# A nanobody against the IPT/TIG domain of BACOVA_02650

The target, an IPT/TIG domain of the *Bacteroides ovatus* protein BACOVA_02650: PVVTAVSSTMPVVGSTVTITGQNFIEVSRVNINGEFDIPVGDITTSNTFDEISFVLPQAPTQSGHISVTAIGG

The starting nanobody: QVQLVESGGGLVQAGASLRLSCAASGSYDTSYPYTIGWYRQAPGKQRELVAAISSKGDGTNYADSVKGRFTISRDRAKNMVYLQMNSLKPEDTAVYYCNFLQLLRVPFDSSWGQGTQVTVSS

This is the structural model for those sequences.
Amino acid sequence: PVVTAVSSTMPVVGSTVTITGQNFIEVSRVNINGEFDIPVGDITTSNTFDEISFVLPQAPTQSGHISVTAIGG
Amino acid sequence: QVQLVESGGGLVQAGASLRLSCAASGSYDTSYPYTIGWYRQAPGKQRELVAAISSKGDGTNYADSVKGRFTISRDRAKNMVYLQMNSLKPEDTAVYYCNFLQLLRVPFDSSWGQGTQVTVSS
């Protein structure tokens, strides 16, 4: 999958983060900077497979990147 | 990079008040919104959100355990964020950290201060 944007109304622990992209088919992992994963059961995927949403469970300890892994690539 | 310095912690008795300050300095990408948040960590526990305020000052978030007792506020002219802590309880004892989070940026920015100790005795 390809990540093209990240959005949130208020990016804090407990808020909803939306990731926009392509090919979010059978998403198996959302990882924050190698620090923690979003539990798979807490991830919602759009019917068009171009958005995923989750609640941010922890504040990242360092600056970095968000990674999305999916079976459909 | 953003640097954060917390101050205002100390030892107080239950029922007292304290005001924590978070001074922000340095540079960041002004084209992205950000959040300044106060988190706390008691010994043997994970760091938890206490209160947060958006970059525009139009949104706040509070942990249930502090609602009605703590107030987060911002002085944009001084680049300061404050946490007014009233009716302090022993369970509020923790190291309090200030966090700058710019999650929408690629790469995202998450910067932390060194923390300030708050101890509430019974």

The site combines two stretches of the target, V3 to V13 and A59 to I66, with nearby V17, I32, N33 and L56. The nanobody's T35, Y39, L49 and A52 meet the target's P11 to V13. Its CDR3 spans both stretches, with F108 lying against target I32, P60 and I66, and framework W112 covers target A59 and T61.

Numbering is sequential along each chain, not by an antibody scheme. All structures and binding effects here are computed, not measured.

## The P60–S63 loop and the M10 edge

The first design, S110N, is expected to leave binding about unchanged. The nanobody's S110 hydrogen-bonds to the backbone of target P60 and, through its own backbone, to S63. Asparagine keeps these bonds and reaches target Q62 too, but binder L101 loses touch with P60. Serine stays.

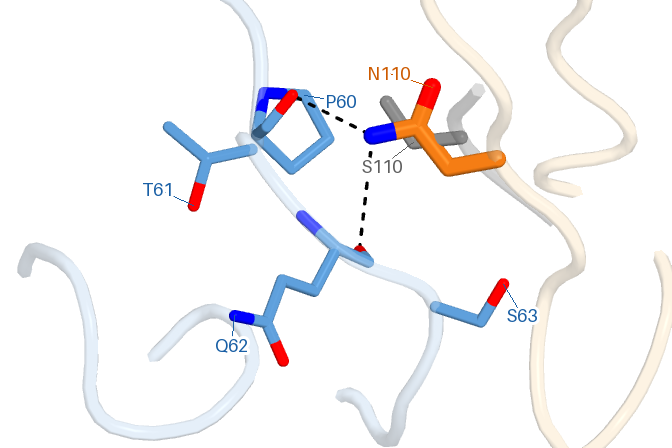
S110N beside target P60 to S63, with the old side chain gray, the new one orange and target residues blue. The close-ups each come from a single predicted structure, whose polar contacts are dashed; the text counts only contacts that most of the models share.

Together, S54W and S110H are expected to hurt. The original serines graze target M10 and bind the P60 loop, respectively; with both enlarged, the nanobody cannot be placed reliably. Crowding at either site is plausible.

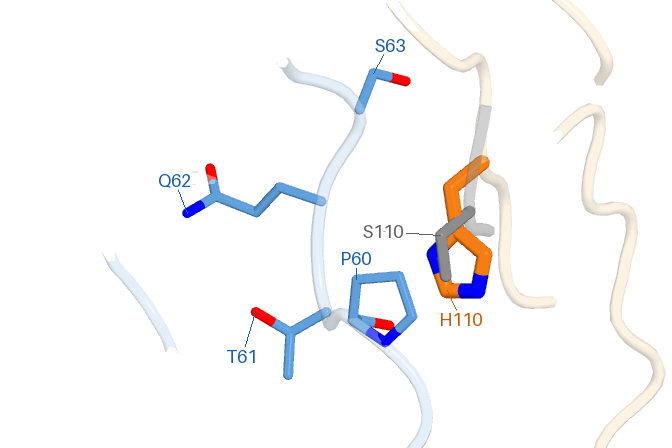
S110H with target P60 to S63.

S110D alone is also expected to hurt, again leaving the binding geometry uncertain. Aspartate is about the size of the tolerated asparagine, so I suspect charge: a carboxylate cannot donate a hydrogen bond to the carbonyl of target P60, and it would sit beside the binder's own D109.

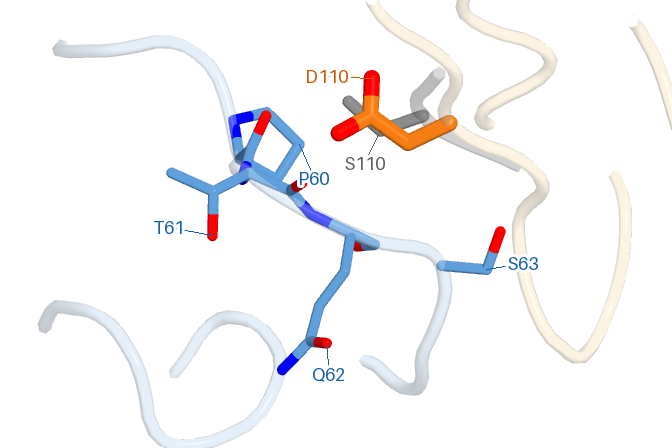
S110D with target P60 to S63.

T60F, in the nanobody's CDR2, makes little predicted difference and is not kept. Threonine and phenylalanine both just brush target M10, so the ring finds little to bury against.

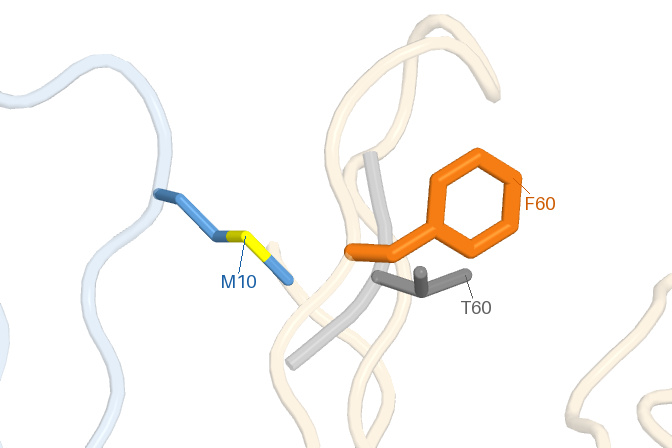
T60F near target M10.

## The CDR3 tip and the M10–V13 loop

Pairing V106T with P107H is expected to be neutral. Binder position 106 trades a glancing contact with target H65 for a backbone hydrogen bond to I66, while histidine lies against G64 and H65 as proline did. Binder L103 shifts from target V17 toward V6, S7 and S8, and L104 and F108 lose contacts. Gains and losses seem to cancel, so the starting design remains the running best.

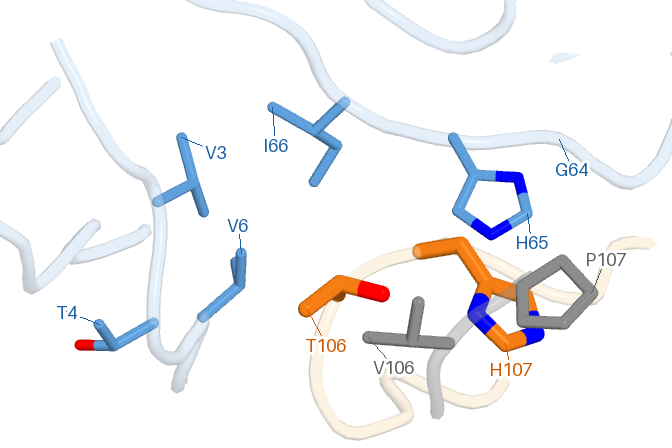
V106T and P107H with target V3, T4, V6 and G64 to I66.

The combination of T35L and T60H is expected to hurt. No dependable complex emerges. Binder T60 is peripheral, whereas T35 touches target V12 and hydrogen-bonds to the backbone of P11, which leucine's side chain cannot do. That makes T35L the likelier cause, though this pair cannot establish it.

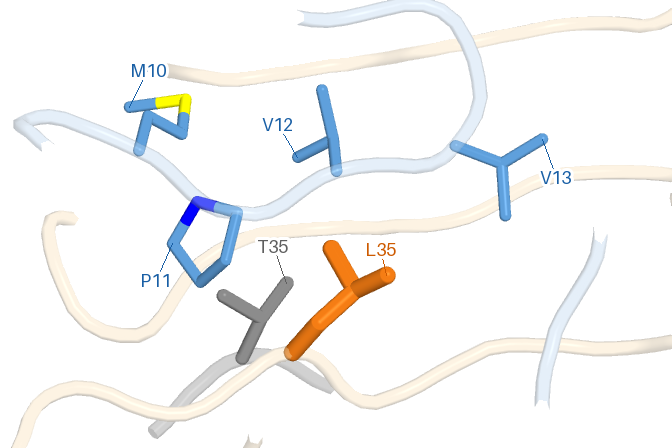
T35L with target M10 to V13.

With T60R, predicted binding hardly moves, and threonine is retained. Arginine also only skims target M10, suggesting that this position is too far out for size or charge to matter much.

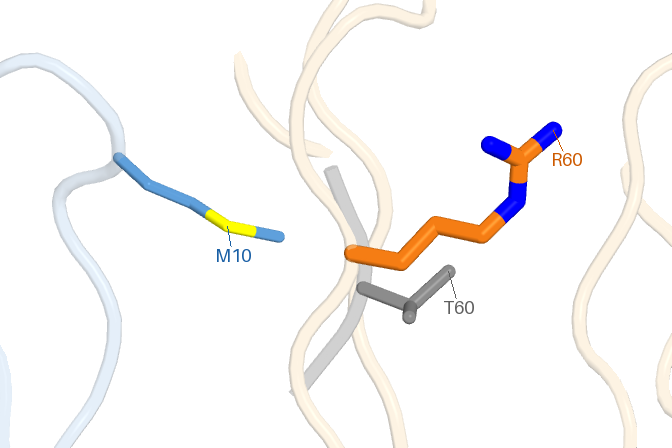
T60R near target M10.

## CDR3 along the V6 strand, and CDR1 and CDR2 beside V12

L101F with R105G is expected to help greatly, and this design becomes the running best. The binder's F101 keeps leucine's contacts with target P11 and P60 and extends to L56. R105 had no stable partner, whereas G105 makes a backbone hydrogen bond with target V6. Binder L103 again moves from V17 toward V6, S7 and S8, while L104 leaves target S7 and P107 leaves G64.

The ring probably fills a hydrophobic hollow more fully, and glycine may let the loop turn close to the strand. Because they arrive together, I cannot divide the credit.

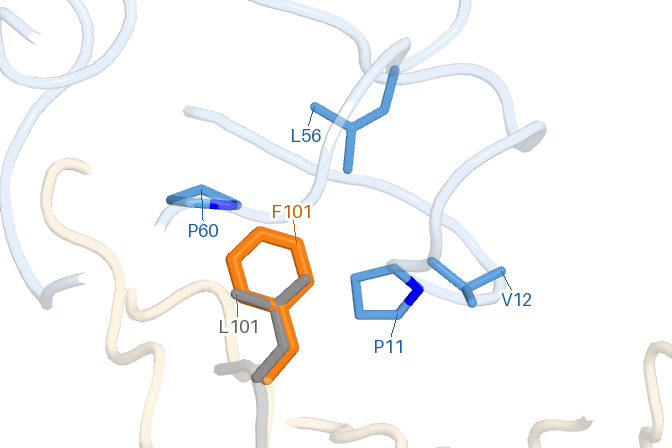
L101F among target P11, V12, L56 and P60.

Adding N61Y is expected to hurt. The binder's asparagine lightly touches target M10, V12 and V13; tyrosine grazes only M10, and binder A52 and S54 lose their contacts with V12 and M10. The ring may push CDR2 away.

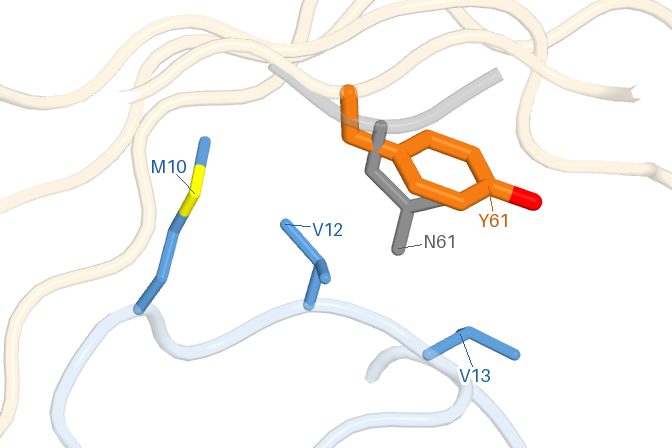
N61Y near target M10, V12 and V13.

On its own, T35L is expected to hurt badly. In the running best, threonine nestles against target M10, P11 and V12 and bonds to the P11 backbone; with leucine, the nanobody has no trustworthy placement. A small hydroxyl-bearing side chain appears to be needed here.

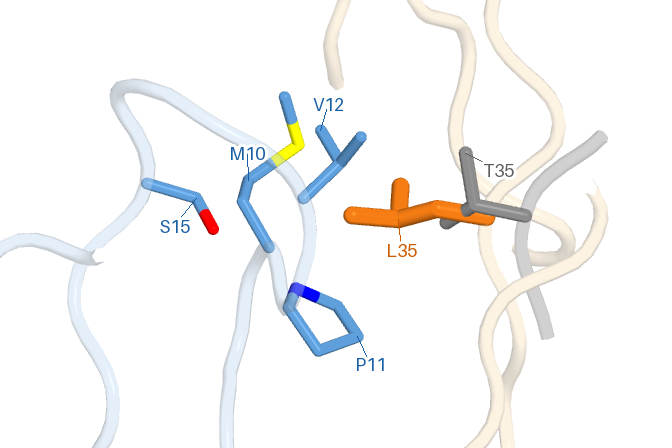
T35L with target M10, P11, V12 and S15.

G105V plus D109H is likewise expected to hurt a great deal. Valine touches target A5 but gives up glycine's backbone bond to V6, and histidine merely brushes target S63, where aspartate made a hydrogen bond. Binder V106 also leaves target T4. New contacts elsewhere in CDR3 apparently do not compensate, and either mutation could be responsible.

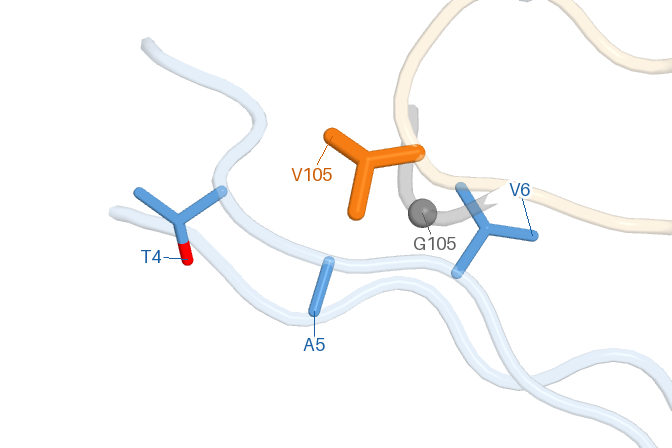
G105V against target T4, A5 and V6.

## The two ends of CDR3

S110V is expected to help, and joins F101 and G105 in the running best. Valine gives up serine's side-chain hydrogen bond to target P60, but still rests against that proline and keeps the backbone bond to S63. Elsewhere, binder Y39 gains a hydrogen bond to the backbone of target V13, and N61 meets M10. I infer that a compact nonpolar group suits the proline ring better than serine or asparagine does, without aspartate's charge.

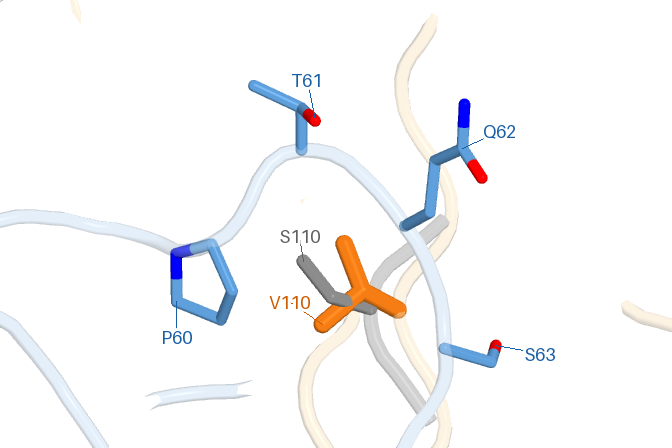
S110V with target P60 to S63.

A large penalty is expected from L103I combined with P107V. Isoleucine keeps target V6 and P11 but loses S7 and S8, while valine touches H65 as proline did. The binder's G105 loses its bond to V6, and V106 and N61 lose contacts too. Branching near the backbone, loss of proline's rigidity, or both may distort the loop.

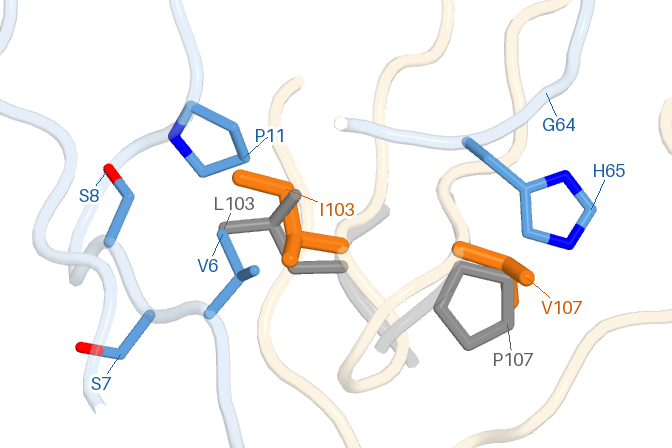
L103I and P107V with target V6 to S8, P11, G64 and H65.

## CDR2 and the V3–P11 stretch

S54G is expected neither to help nor to hurt, so serine stays. Both residues make only marginal contact with target M10, and the hydroxyl seems to contribute little.

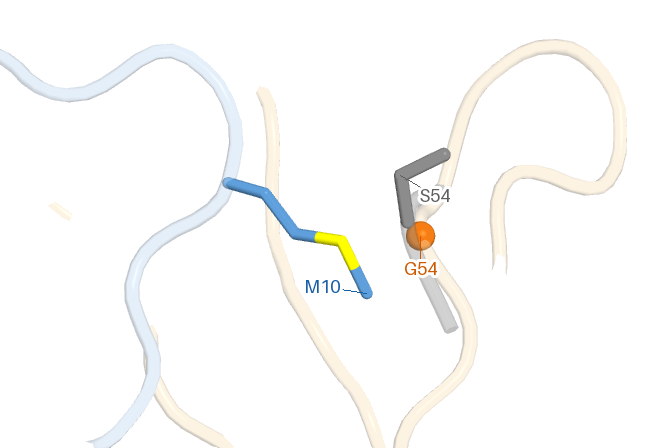
S54G near target M10.

V106I also has no clear predicted effect and is left out. Isoleucine adds target V3 to valine's contact with T4, while binder N61 slips off M10. Extra reach at this edge appears to buy little.

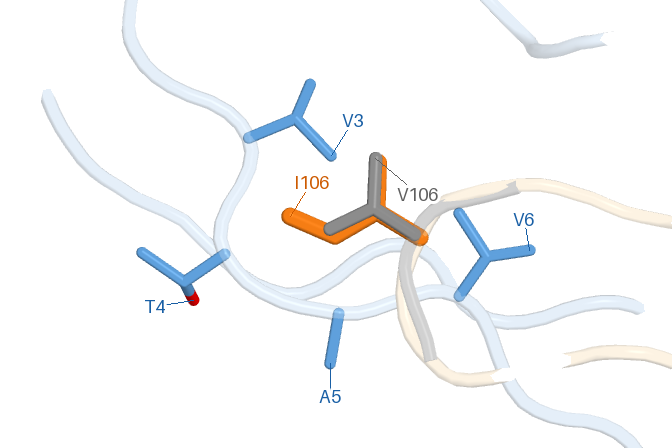
V106I along target V3 to V6.

A52I is expected to hurt severely. Alanine sits lightly by target M10 and V12, whereas isoleucine presses against P11 and V13. Binder P33 and F101 gain contacts, but Y39 loses both its hydrogen bond and its packing with target V13, and T35 leaves M10. The added bulk probably wedges this loop out of its seat.

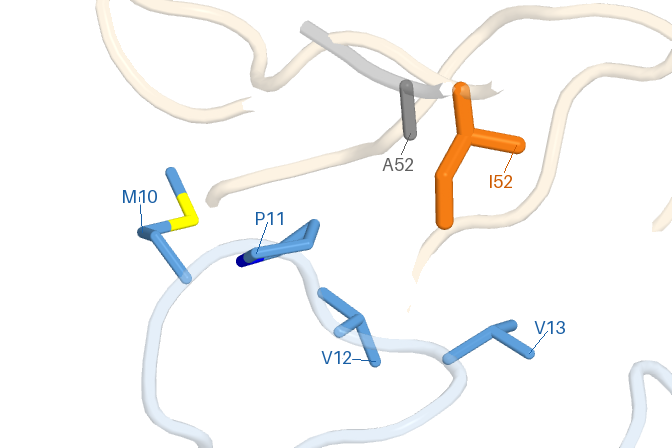
A52I with target M10 to V13.

L103F is expected to help and becomes the running best. Phenylalanine holds leucine's contacts with target V6, S7, S8 and P11 and also reaches V17, although binder N61 loses M10. The longer, flat side chain seems able to span a patch that leucine covered only in part.

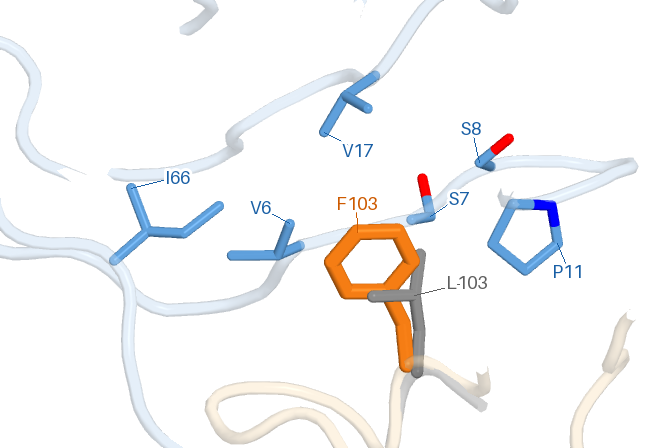
L103F among target V6 to S8, P11, V17 and I66.

On that background, S54F is expected to hurt. Serine now rests against target M10, and phenylalanine extends the contact to T9. Binder N61 regains M10, but T35 loses both M10 and its hydrogen bond to P11, and A52 leaves V12. The ring appears to gain peripheral surface by dislodging a more valuable anchor.

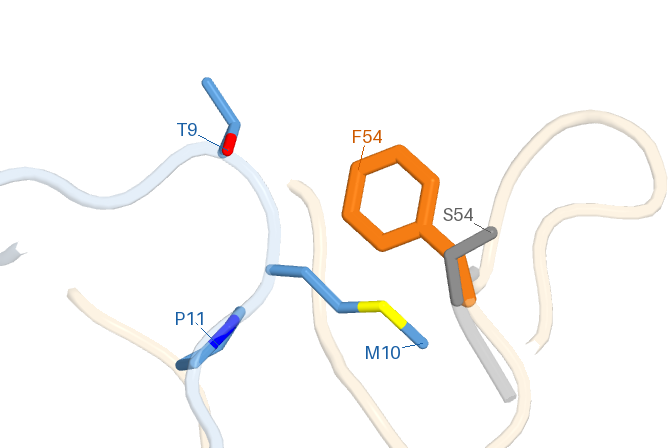
S54F with target T9, M10 and P11.

## What the target asks of a binder

The best design overall carries L101F, L103F, R105G and S110V: QVQLVESGGGLVQAGASLRLSCAASGSYDTSYPYTIGWYRQAPGKQRELVAAISSKGDGTNYADSVKGRFTISRDRAKNMVYLQMNSLKPEDTAVYYCNFFQFLGVPFDVSWGQGTQVTVSS

It is predicted to bind far better than the starting nanobody, with a confidently modelled interface.

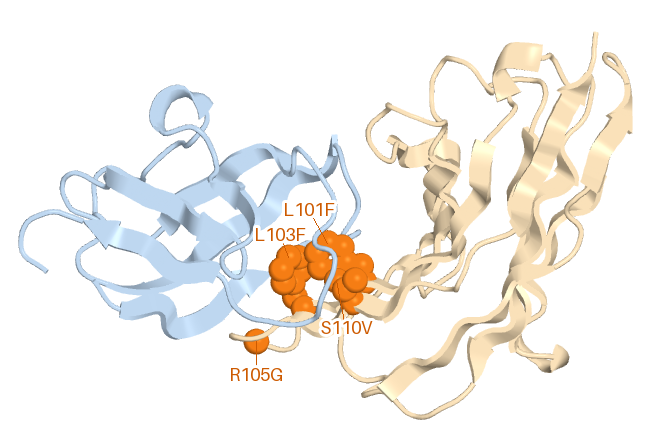
The final complex, with the target pale blue, the binder pale orange and mutated side chains as orange spheres.

The predictions favor a CDR3 that lays aromatic rings on the target's nonpolar patches: F103 between V6, P11 and V17, and F101 against P11, L56 and P60. They favor G105, bonded to the target's V6 backbone, though its benefit is never separated from that of F101. At binder position 110, they prefer compact, nonpolar valine and disfavor aspartate.

Binder F108 and W112 make extensive contacts around the target's P60 loop, and D109 bonds to S63. None is tested alone, so the case for keeping them is mainly structural.

Around target M10 to V13, the predictions favor a close fit with small side chains: T35 with its hydroxyl, A52 leaving room for Y39 to reach V13, and modest residues at 54 and 61. Bulk at these positions is the main thing to avoid, even when it adds contacts, while the changes tried alone at binder positions 60 and 106 offer little.